Designing a nanobody against a 4'-phosphopantetheinyl transferase

A tryptophan sits on a helix of our target, in a site otherwise rich in lysine and arginine. The target is a 4'-phosphopantetheinyl transferase superfamily protein from a Saprospiraceae bacterium, and the binder is a nanobody. All structures and binding outcomes here are a computer model's predictions, not measurements.

Target sequence: MPLLESRYLPEQVSLAIWKIEEDDQYFLRLLDLTKEEEEEVNTLKGRRKTEWLASRWCWNALAKDLDHGPIVKDEFGKPCIKNSNWHMSISHTHEYTAVITAPLLVGIDIQKKVEKITRLAKKFLNDNEQEQVELSATPIDHLHVYWGAKESLYKAWGRKSMDFKQNLFVRPFNLELGTSKGTVEKEGLLEFDIRFEINPAYVLVYAVERHQ

Starting nanobody: EVQLQASGGGLVQAGGSLRLSCAASGRDFSSYDMAWFRQAPGKEREFVTAIDPTGTYTSYTDSVKGRFTISRDNAKNTVYLEMNSLKPEDTAVYYCATLSDDYYYGQVSELHVEYWGQGTQVTVSS

Backbone model:
Amino acid sequence: MPLLESRYLPEQVSLAIWKIEEDDQYFLRLLDLTKEEEEEVNTLKGRRKTEWLASRWCWNALAKDLDHGPIVKDEFGKPCIKNSNWHMSISHTHEYTAVITAPLLVGIDIQKKVEKITRLAKKFLNDNEQEQVELSATPIDHLHVYWGAKESLYKAWGRKSMDFKQNLFVRPFNLELGTSKGTVEKEGLLEFDIRFEINPAYVLVYAVERHQ
Amino acid sequence: EVQLQASGGGLVQAGGSLRLSCAASGRDFSSYDMAWFRQAPGKEREFVTAIDPTGTYTSYTDSVKGRFTISRDNAKNTVYLEMNSLKPEDTAVYYCATLSDDYYYGQVSELHVEYWGQGTQVTVSS
Repeated sequence: MPLLESRYLPEQVSLAIWKIEEDDQYFLRLLDLTKEEEEEVNTLKGRRKTEWLASRWCWNALAKDLDHGPIVKDEFGKPCIKNSNWHMSISHTHEYTAVITAPLLVGIDIQKKVEKITRLAKKFLNDNEQEQVELSATPIDHLHVYWGAKESLYKAWGRKSMDFKQNLFVRPFNLELGTSKGTVEKEGLLEFDIRFEINPAYVLVYAVERHQ
Repeated sequence: EVQLQASGGGLVQAGGSLRLSCAASGRDFSSYDMAWFRQAPGKEREFVTAIDPTGTYTSYTDSVKGRFTISRDNAKNTVYLEMNSLKPEDTAVYYCATLSDDYYYGQVSELHVEYWGQGTQVTVSS
């Protein structure tokens, strides 16, 4: 069965999701890694090495269709596309990796649901956002969307010193609609469209900068 | 699985220095982003600092910038926290942790933690 799910969305947003079932040798035989990538992967072991390889394979499939170069890191450690003004973001769980790219700022987050998120809610939600969770019939799902949205906004911004309560805001949303809006308020204001998807395997959230 | 043990805590006077160590057992230490968290009496556990697998990218909470330095020695499976100019407000149990995400800008939270170590007590007297 094919493990790659590719989506080509409006406004040149593209993403891919891969279920990781292969070992390192599968990816190593298929990837044409740069020297820098070989040095990076050789520092990794175990599951983290497998996740890294799967994310690069997932990116290679998407990048080839869009004529993008390899991933490099900027001065903040953010993954970037070599020699391009386009943006990309990566996220993974133990079982899945997801990559996204667009001409505007993007961030993506894929995670498994965990009950401990309820204990941590007040660390990343402002009072208004906490009130929305209190009104939810399925608060753990709601919390994971909030967390994934704030992670996506944070990754899209890509700079240091971000406060999840004071710099990242997510508008109220209906879990069934799969959409929201968010803002990054740091040295100005940026607006984002937020999309999300909840299923038994994962919570997927991504943020795409709105063109003004 | 990874087991983490923080050590090197103790009692120190304000303005003093202390170095914490976090020894890891198990495979894959060199693959993890590593972090220090702390929990002061009556407070919630908070992020202090993080370091990527290569040691190239570090992050610090604002209250410790310029005073604390994170480093790692992958050959010894150990992360260090050098603490200088200690203040009574630094009194806490300090925990080392592995992170599940290799991307950390600014505030790292407990949601990023994959494995927790046992803590070591740091007490800074006035």

Numbering runs sequentially along each chain, with no antibody scheme. At the start, the binder's CDR3 rests Leu111 and His112 against that tryptophan, Trp147, while CDR1 lays Ser31 and Tyr32 against target Arg48. Each variant makes substitutions in the running best, which is initially this starting nanobody.

P53H + D101S is predicted to bind better. In CDR2, Pro53 has no steady contact, whereas His53 hydrogen-bonds to target Thr43 and leans on Leu44. In CDR3, Asp101 lies near the like charge of target Glu151, whereas neutral Ser101 hydrogen-bonds to target Glu51 and His92. Either the new contacts or the relief of repulsion could explain the gain, and both substitutions are carried forward.

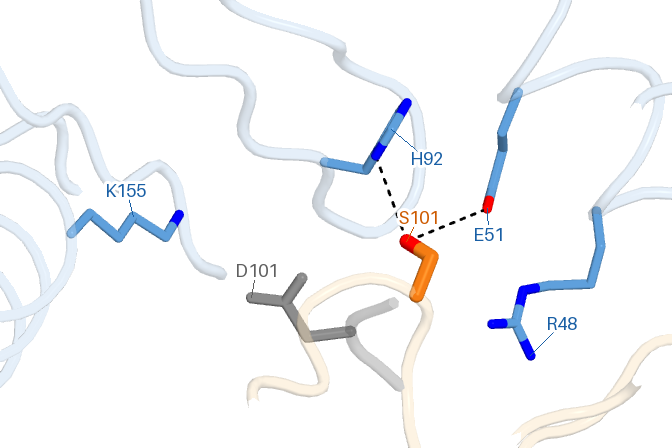
D101S, with the old side chain gray, the new one orange, and target Arg48, Glu51, His92 and Lys155 blue. These views use one predicted model apiece and draw its polar contacts as dashes; the description keeps to bonds found in a majority of the models.

With Y104D + E110F + H112W, computed binding goes down sharply, so the running best stays. Binder Tyr104 lies against target Tyr154 and Lys155, a fit the short aspartate cannot reproduce. Binder Phe110 lacks the glutamate's salt bridge to target Arg119, although Trp112 keeps a hydrogen bond to target Glu151. The whole pose shifts, making blame hard to assign.

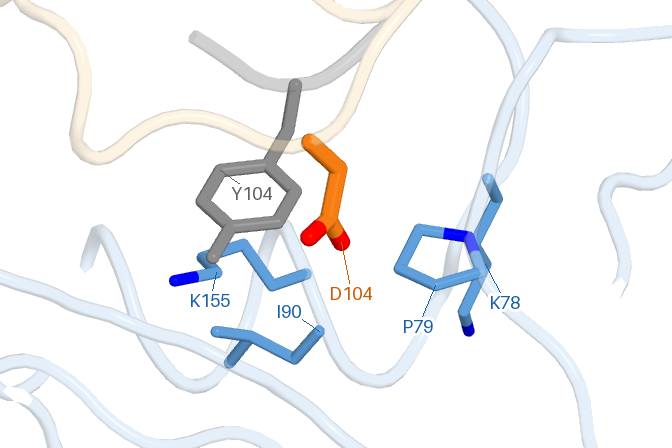
Y104D near target Lys78, Pro79, Ile90 and Lys155, with the old binder overlaid on the new pose.

S31T + T54D + Y57V is expected to be a much weaker binder. Binder Ser31 nestles against target Leu44 and Arg48 and hydrogen-bonds to the Lys45 backbone. Threonine merely rests on Lys45, perhaps because its methyl group does not fit. The CDR2 substitutions also give up contact with target Thr43, Phe76 and Gly77.

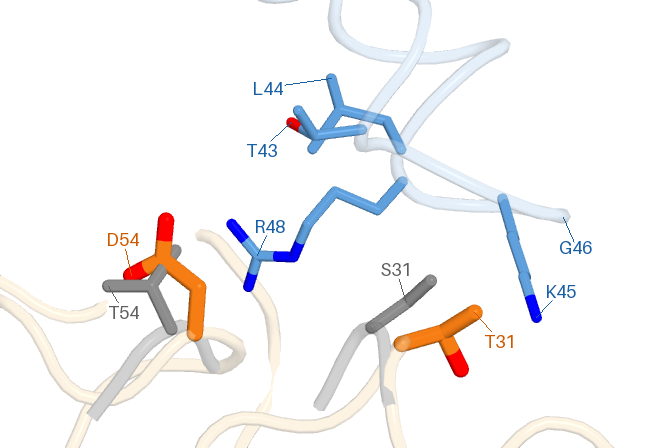
S31T and T54D beside target Thr43, Leu44, Lys45 and Arg48.

Predicted binding is greatly reduced by S31R + Y104G. Binder Arg31 brings a long, positive side chain to target Lys45 and Arg48, and only grazes them. Glycine leaves no side chain to replace the binder's Tyr104 ring, and the pose shifts.

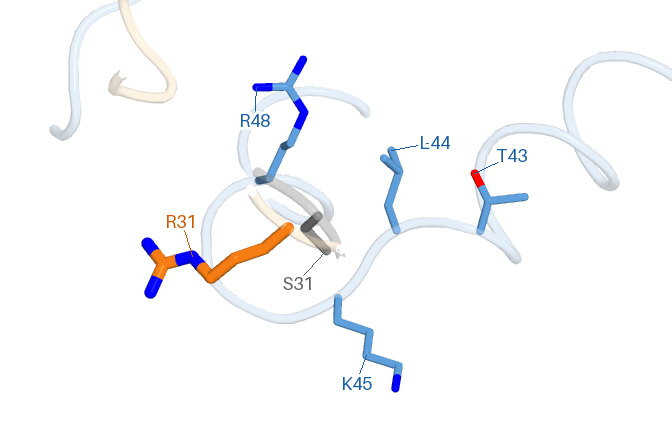
S31R beside target Thr43, Leu44, Lys45 and Arg48.

For S100T + Q107Y, computed binding goes up. Binder position 100 only brushes target Arg48, before and after. Binder Gln107 likewise makes glancing contacts, but tyrosine settles against target Trp147, Tyr154 and Phe164. A ring meeting this aromatic cluster is the likelier explanation, though it is not tested alone. The pair joins the running best.

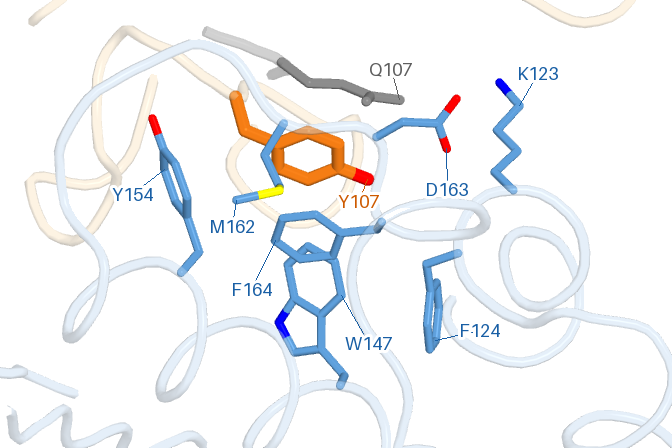
Q107Y among target Phe124, Trp147, Tyr154, Met162 and Phe164.

R27T + Y107F + S109D is predicted to bind far worse. Binder position 27 has no steady contact either way, and Phe107 keeps the tyrosine's aromatic partners. Binder Ser109 rests on target Trp147, which aspartate hardly reaches. A charge beside that ring may be costly, as may losing the tyrosine hydroxyl.

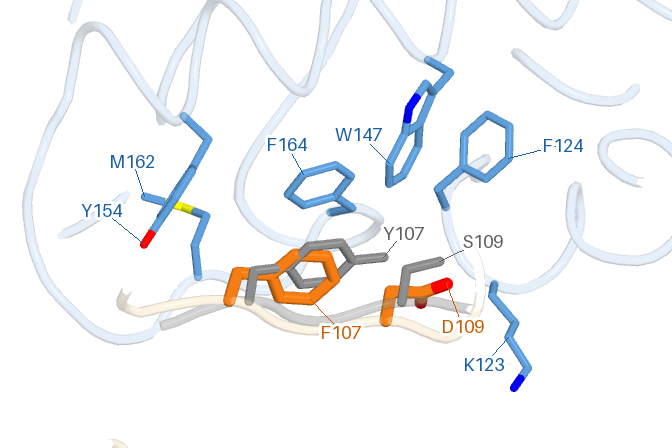
Y107F and S109D near target Lys123, Trp147, Tyr154 and Phe164.

G106R + Y107F also sends computed binding steeply down. Binder Gly106 makes a backbone hydrogen bond to target Tyr154, while arginine reaches instead to target Phe76 and the Arg159 backbone. Binder Phe107 takes over the Tyr154 bond but leaves target Trp147 and Phe164, suggesting that the loop rearranges without its glycine.

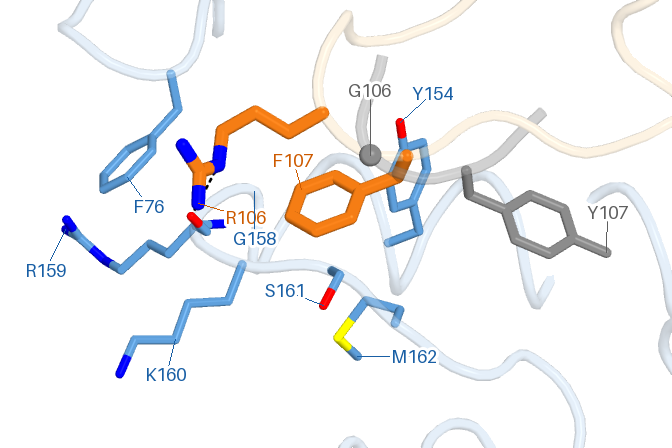
G106R and Y107F near target Phe76, Tyr154, Arg159 and Met162.

Y32V + L99E + Y107D gives what is expected to be a far weaker binder. Target Arg48 loses most of its contact with binder position 32 and its hydrogen bond to the backbone of binder position 99. Binder Asp107, small and charged, all but abandons the aromatic cluster. A new salt bridge from binder Asp33 to target Arg48 does not compensate.

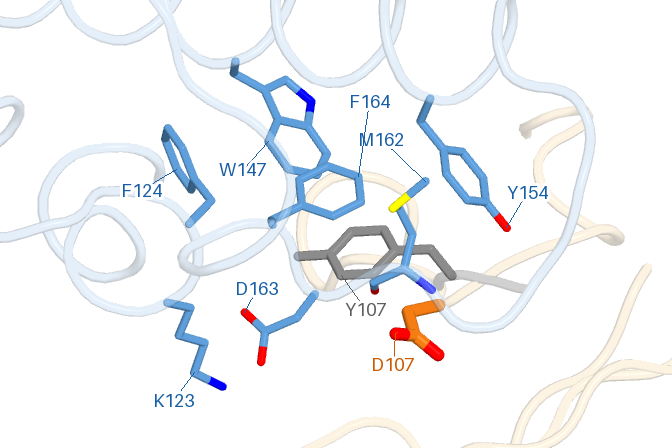
Y107D among target Trp147, Tyr154, Met162 and Phe164.

With T100I + E110Q, predicted binding is much reduced. Binder position 100 still only skims target Arg48. Binder Glu110 forms salt bridges with target Arg119 and Lys123, whereas glutamine simply lies against Lys123. Since the two side chains are similar in size, the lost negative charge is a plausible cause.

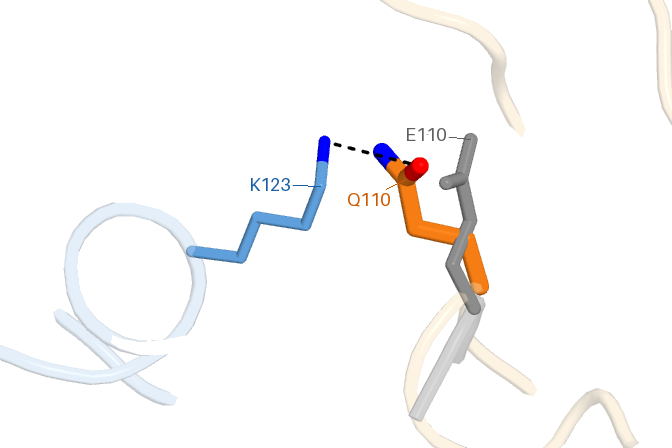
E110Q beside target Lys123, with the old binder overlaid on the new pose.

D28K + Y107L + L111I is predicted to bind much worse. Binder Lys28 loses the aspartate's contact with target Lys45, possibly through repulsion, and binder Leu107 leaves target Trp147 and Phe164. At binder position 111, isoleucine branches closer to the backbone than leucine. It keeps target Phe124 and Trp147 and gains Phe164, but lets go of Lys116, Ile117 and Leu120.

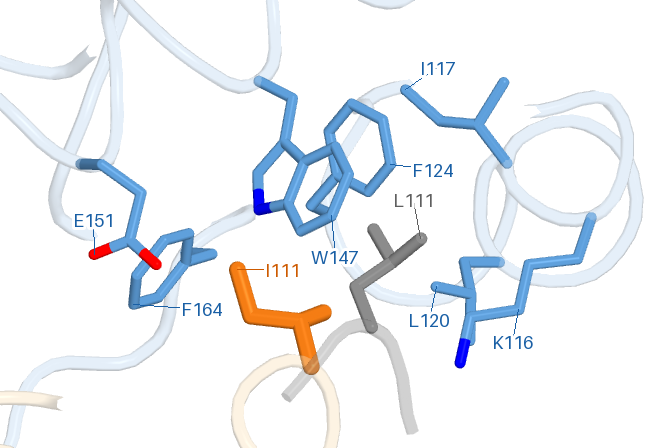
L111I among target Ile117, Leu120, Phe124, Trp147 and Phe164.

Computed binding goes down with Y57R + Y107F + H112N. Binder Arg57 trades the tyrosine's seat on target Phe76 and Gly77 for glancing contacts. Binder Phe107 loses target Tyr154, and binder Asn112 keeps the hydrogen bond to target Glu151 but loses Trp147. Each substitution gives up some packing, so any could contribute.

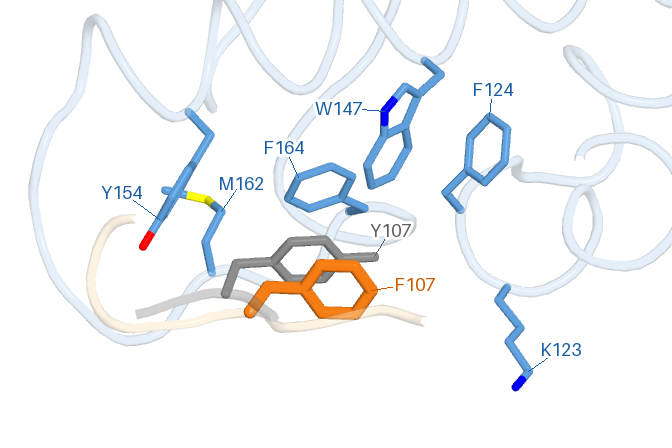
Y107F among target Phe124, Trp147, Tyr154 and Phe164.

Y57R + T100K + Y103T is expected to be a stronger binder and becomes the running best. The binder's long Lys100 reaches the backbone of target His92 with a hydrogen bond, and binder Gly106 gains a backbone bond to target Met162. Binder position 103 has no steady contact either way. Binder Arg57 sits near the like charge of target Lys73, so it may be tolerated more than useful.

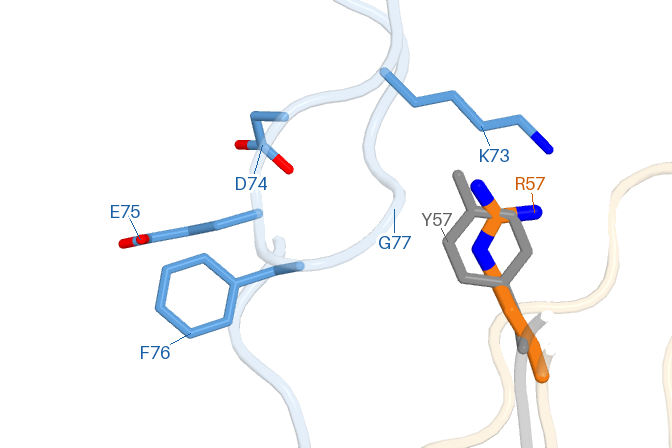
Y57R beside target Lys73, Asp74, Glu75, Phe76 and Gly77.

Predicted binding is greatly reduced with D28W + S31F + R57E. Binder Trp28 lies on target Lys45, and binder Glu57 hydrogen-bonds to target Ser161, both seemingly useful. Bulky Phe31, however, loses the serine's hold on target Leu44, Lys45 and Arg48, and the binder's framework loses contacts with target Lys123. These losses may outweigh the gains.

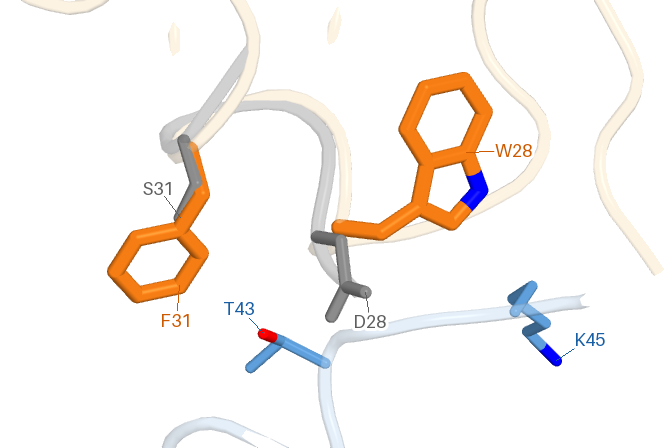
S31F and D28W near target Thr43 and Lys45, with the old binder overlaid on the new pose.

S109N + L111F is predicted to bind worse. Binder position 109 remains at the fringe of target Trp147. Binder Phe111 keeps target Ile117, Leu120 and Trp147, but exchanges Lys116 and Phe124 for the target's Gln111. This patch appears to select for shape as well as hydrophobicity.

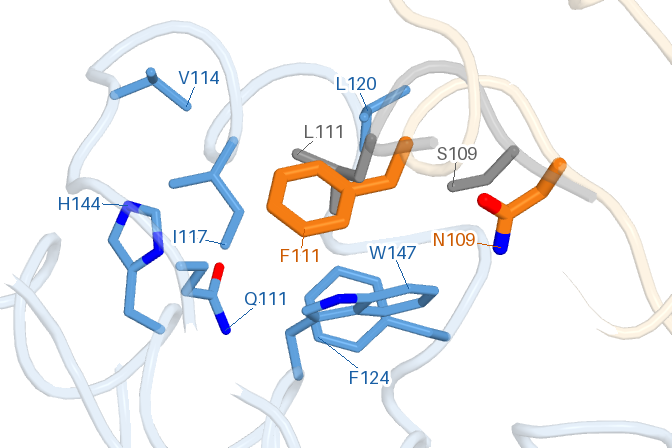
L111F and S109N near target Gln111, Ile117, Leu120, Phe124 and Trp147.

S101N + Y107V is expected to be a weaker binder. Binder Asn101 preserves the hydrogen bond to target Glu51. Binder Val107 touches target Tyr154 and Met162 in place of Trp147 and Phe164, probably because it lacks the ring's reach. Binder Lys100 also loses its bond to target His92.

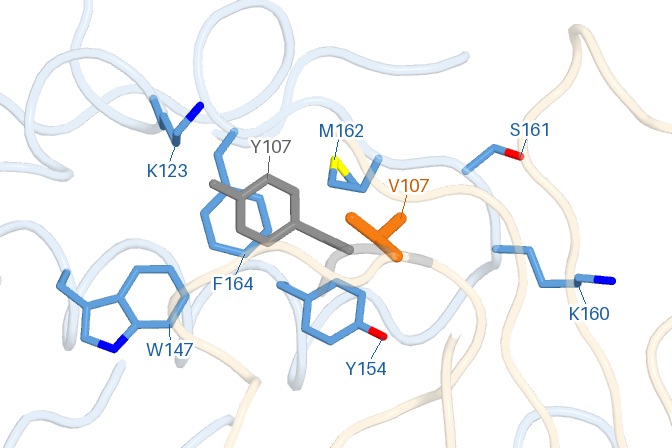
Y107V among target Trp147, Tyr154, Met162 and Phe164.

With S31E + Y104V, computed binding goes down. Binder Glu31 touches target Lys45 and Gly46 but lacks the serine's backbone bond, despite a charge that suits this basic stretch. Binder Val104 retains target Tyr154 and Lys155 but no longer spans across to Lys78 and Pro79.

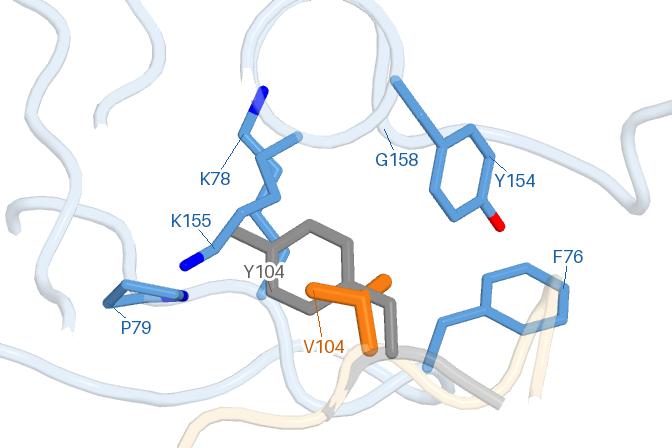
Y104V among target Lys78, Pro79, Tyr154 and Lys155.

D28E + R57N + G106L is predicted to bind far worse. Binder Glu28 rests on target Gly46, and binder Asn57 scarcely meets target Lys160. The clearest loss is at binder Gly106, whose backbone bonds to target Tyr154, Lys160 and Met162 disappear with leucine. A large side chain probably prevents so close an approach.

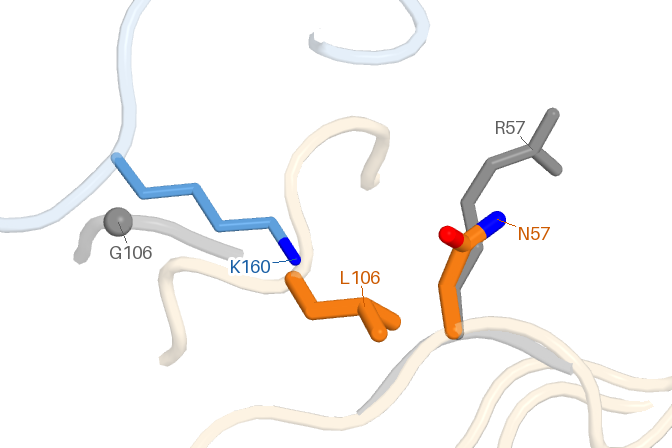
G106L and R57N with target Lys160, the old binder overlaid on the new pose.

The best design overall combines P53H + Y57R + S100K + D101S + Y103T + Q107Y and is predicted to bind far better than the start, with a confidently modelled interface.

Final nanobody: EVQLQASGGGLVQAGGSLRLSCAASGRDFSSYDMAWFRQAPGKEREFVTAIDHTGTRTSYTDSVKGRFTISRDNAKNTVYLEMNSLKPEDTAVYYCATLKSDTYYGYVSELHVEYWGQGTQVTVSS

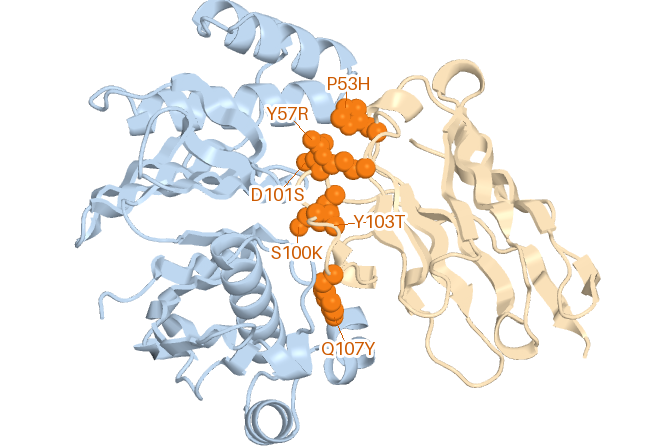
The final complex, with the target pale blue, the binder pale orange, and side chains that differ from the start as orange spheres.

The predictions favor a binder whose CDR3 carries most of the interface, although every substitution comes in company, so each preference is an inference. They favor tyrosine at 107 against target Trp147 and Phe164, leucine at 111 against target Ile117, Leu120 and Phe124, and histidine at 112 against target Trp147 and Glu151. Tyrosine at binder position 104 spans from target Lys78 to Tyr154.

Among the binder's polar positions, the predictions favor glutamate at 110 facing target Arg119, lysine at 100 reaching the target's His92 backbone, a neutral hydrogen-bonding residue at 101 beside target Glu51, and histidine at 53 on target Thr43. Binder Ser31 and Gly106 appear to suit the site because they are small enough to approach the target's backbone.

The changes to avoid, on these predictions, are enlarging binder positions 31 or 106, removing the rings at 104 or 107, neutralizing 110, and reshaping the leucine at 111. Adding acidic residues just because the site is basic is no shortcut either, since every variant that introduces one is predicted to bind worse.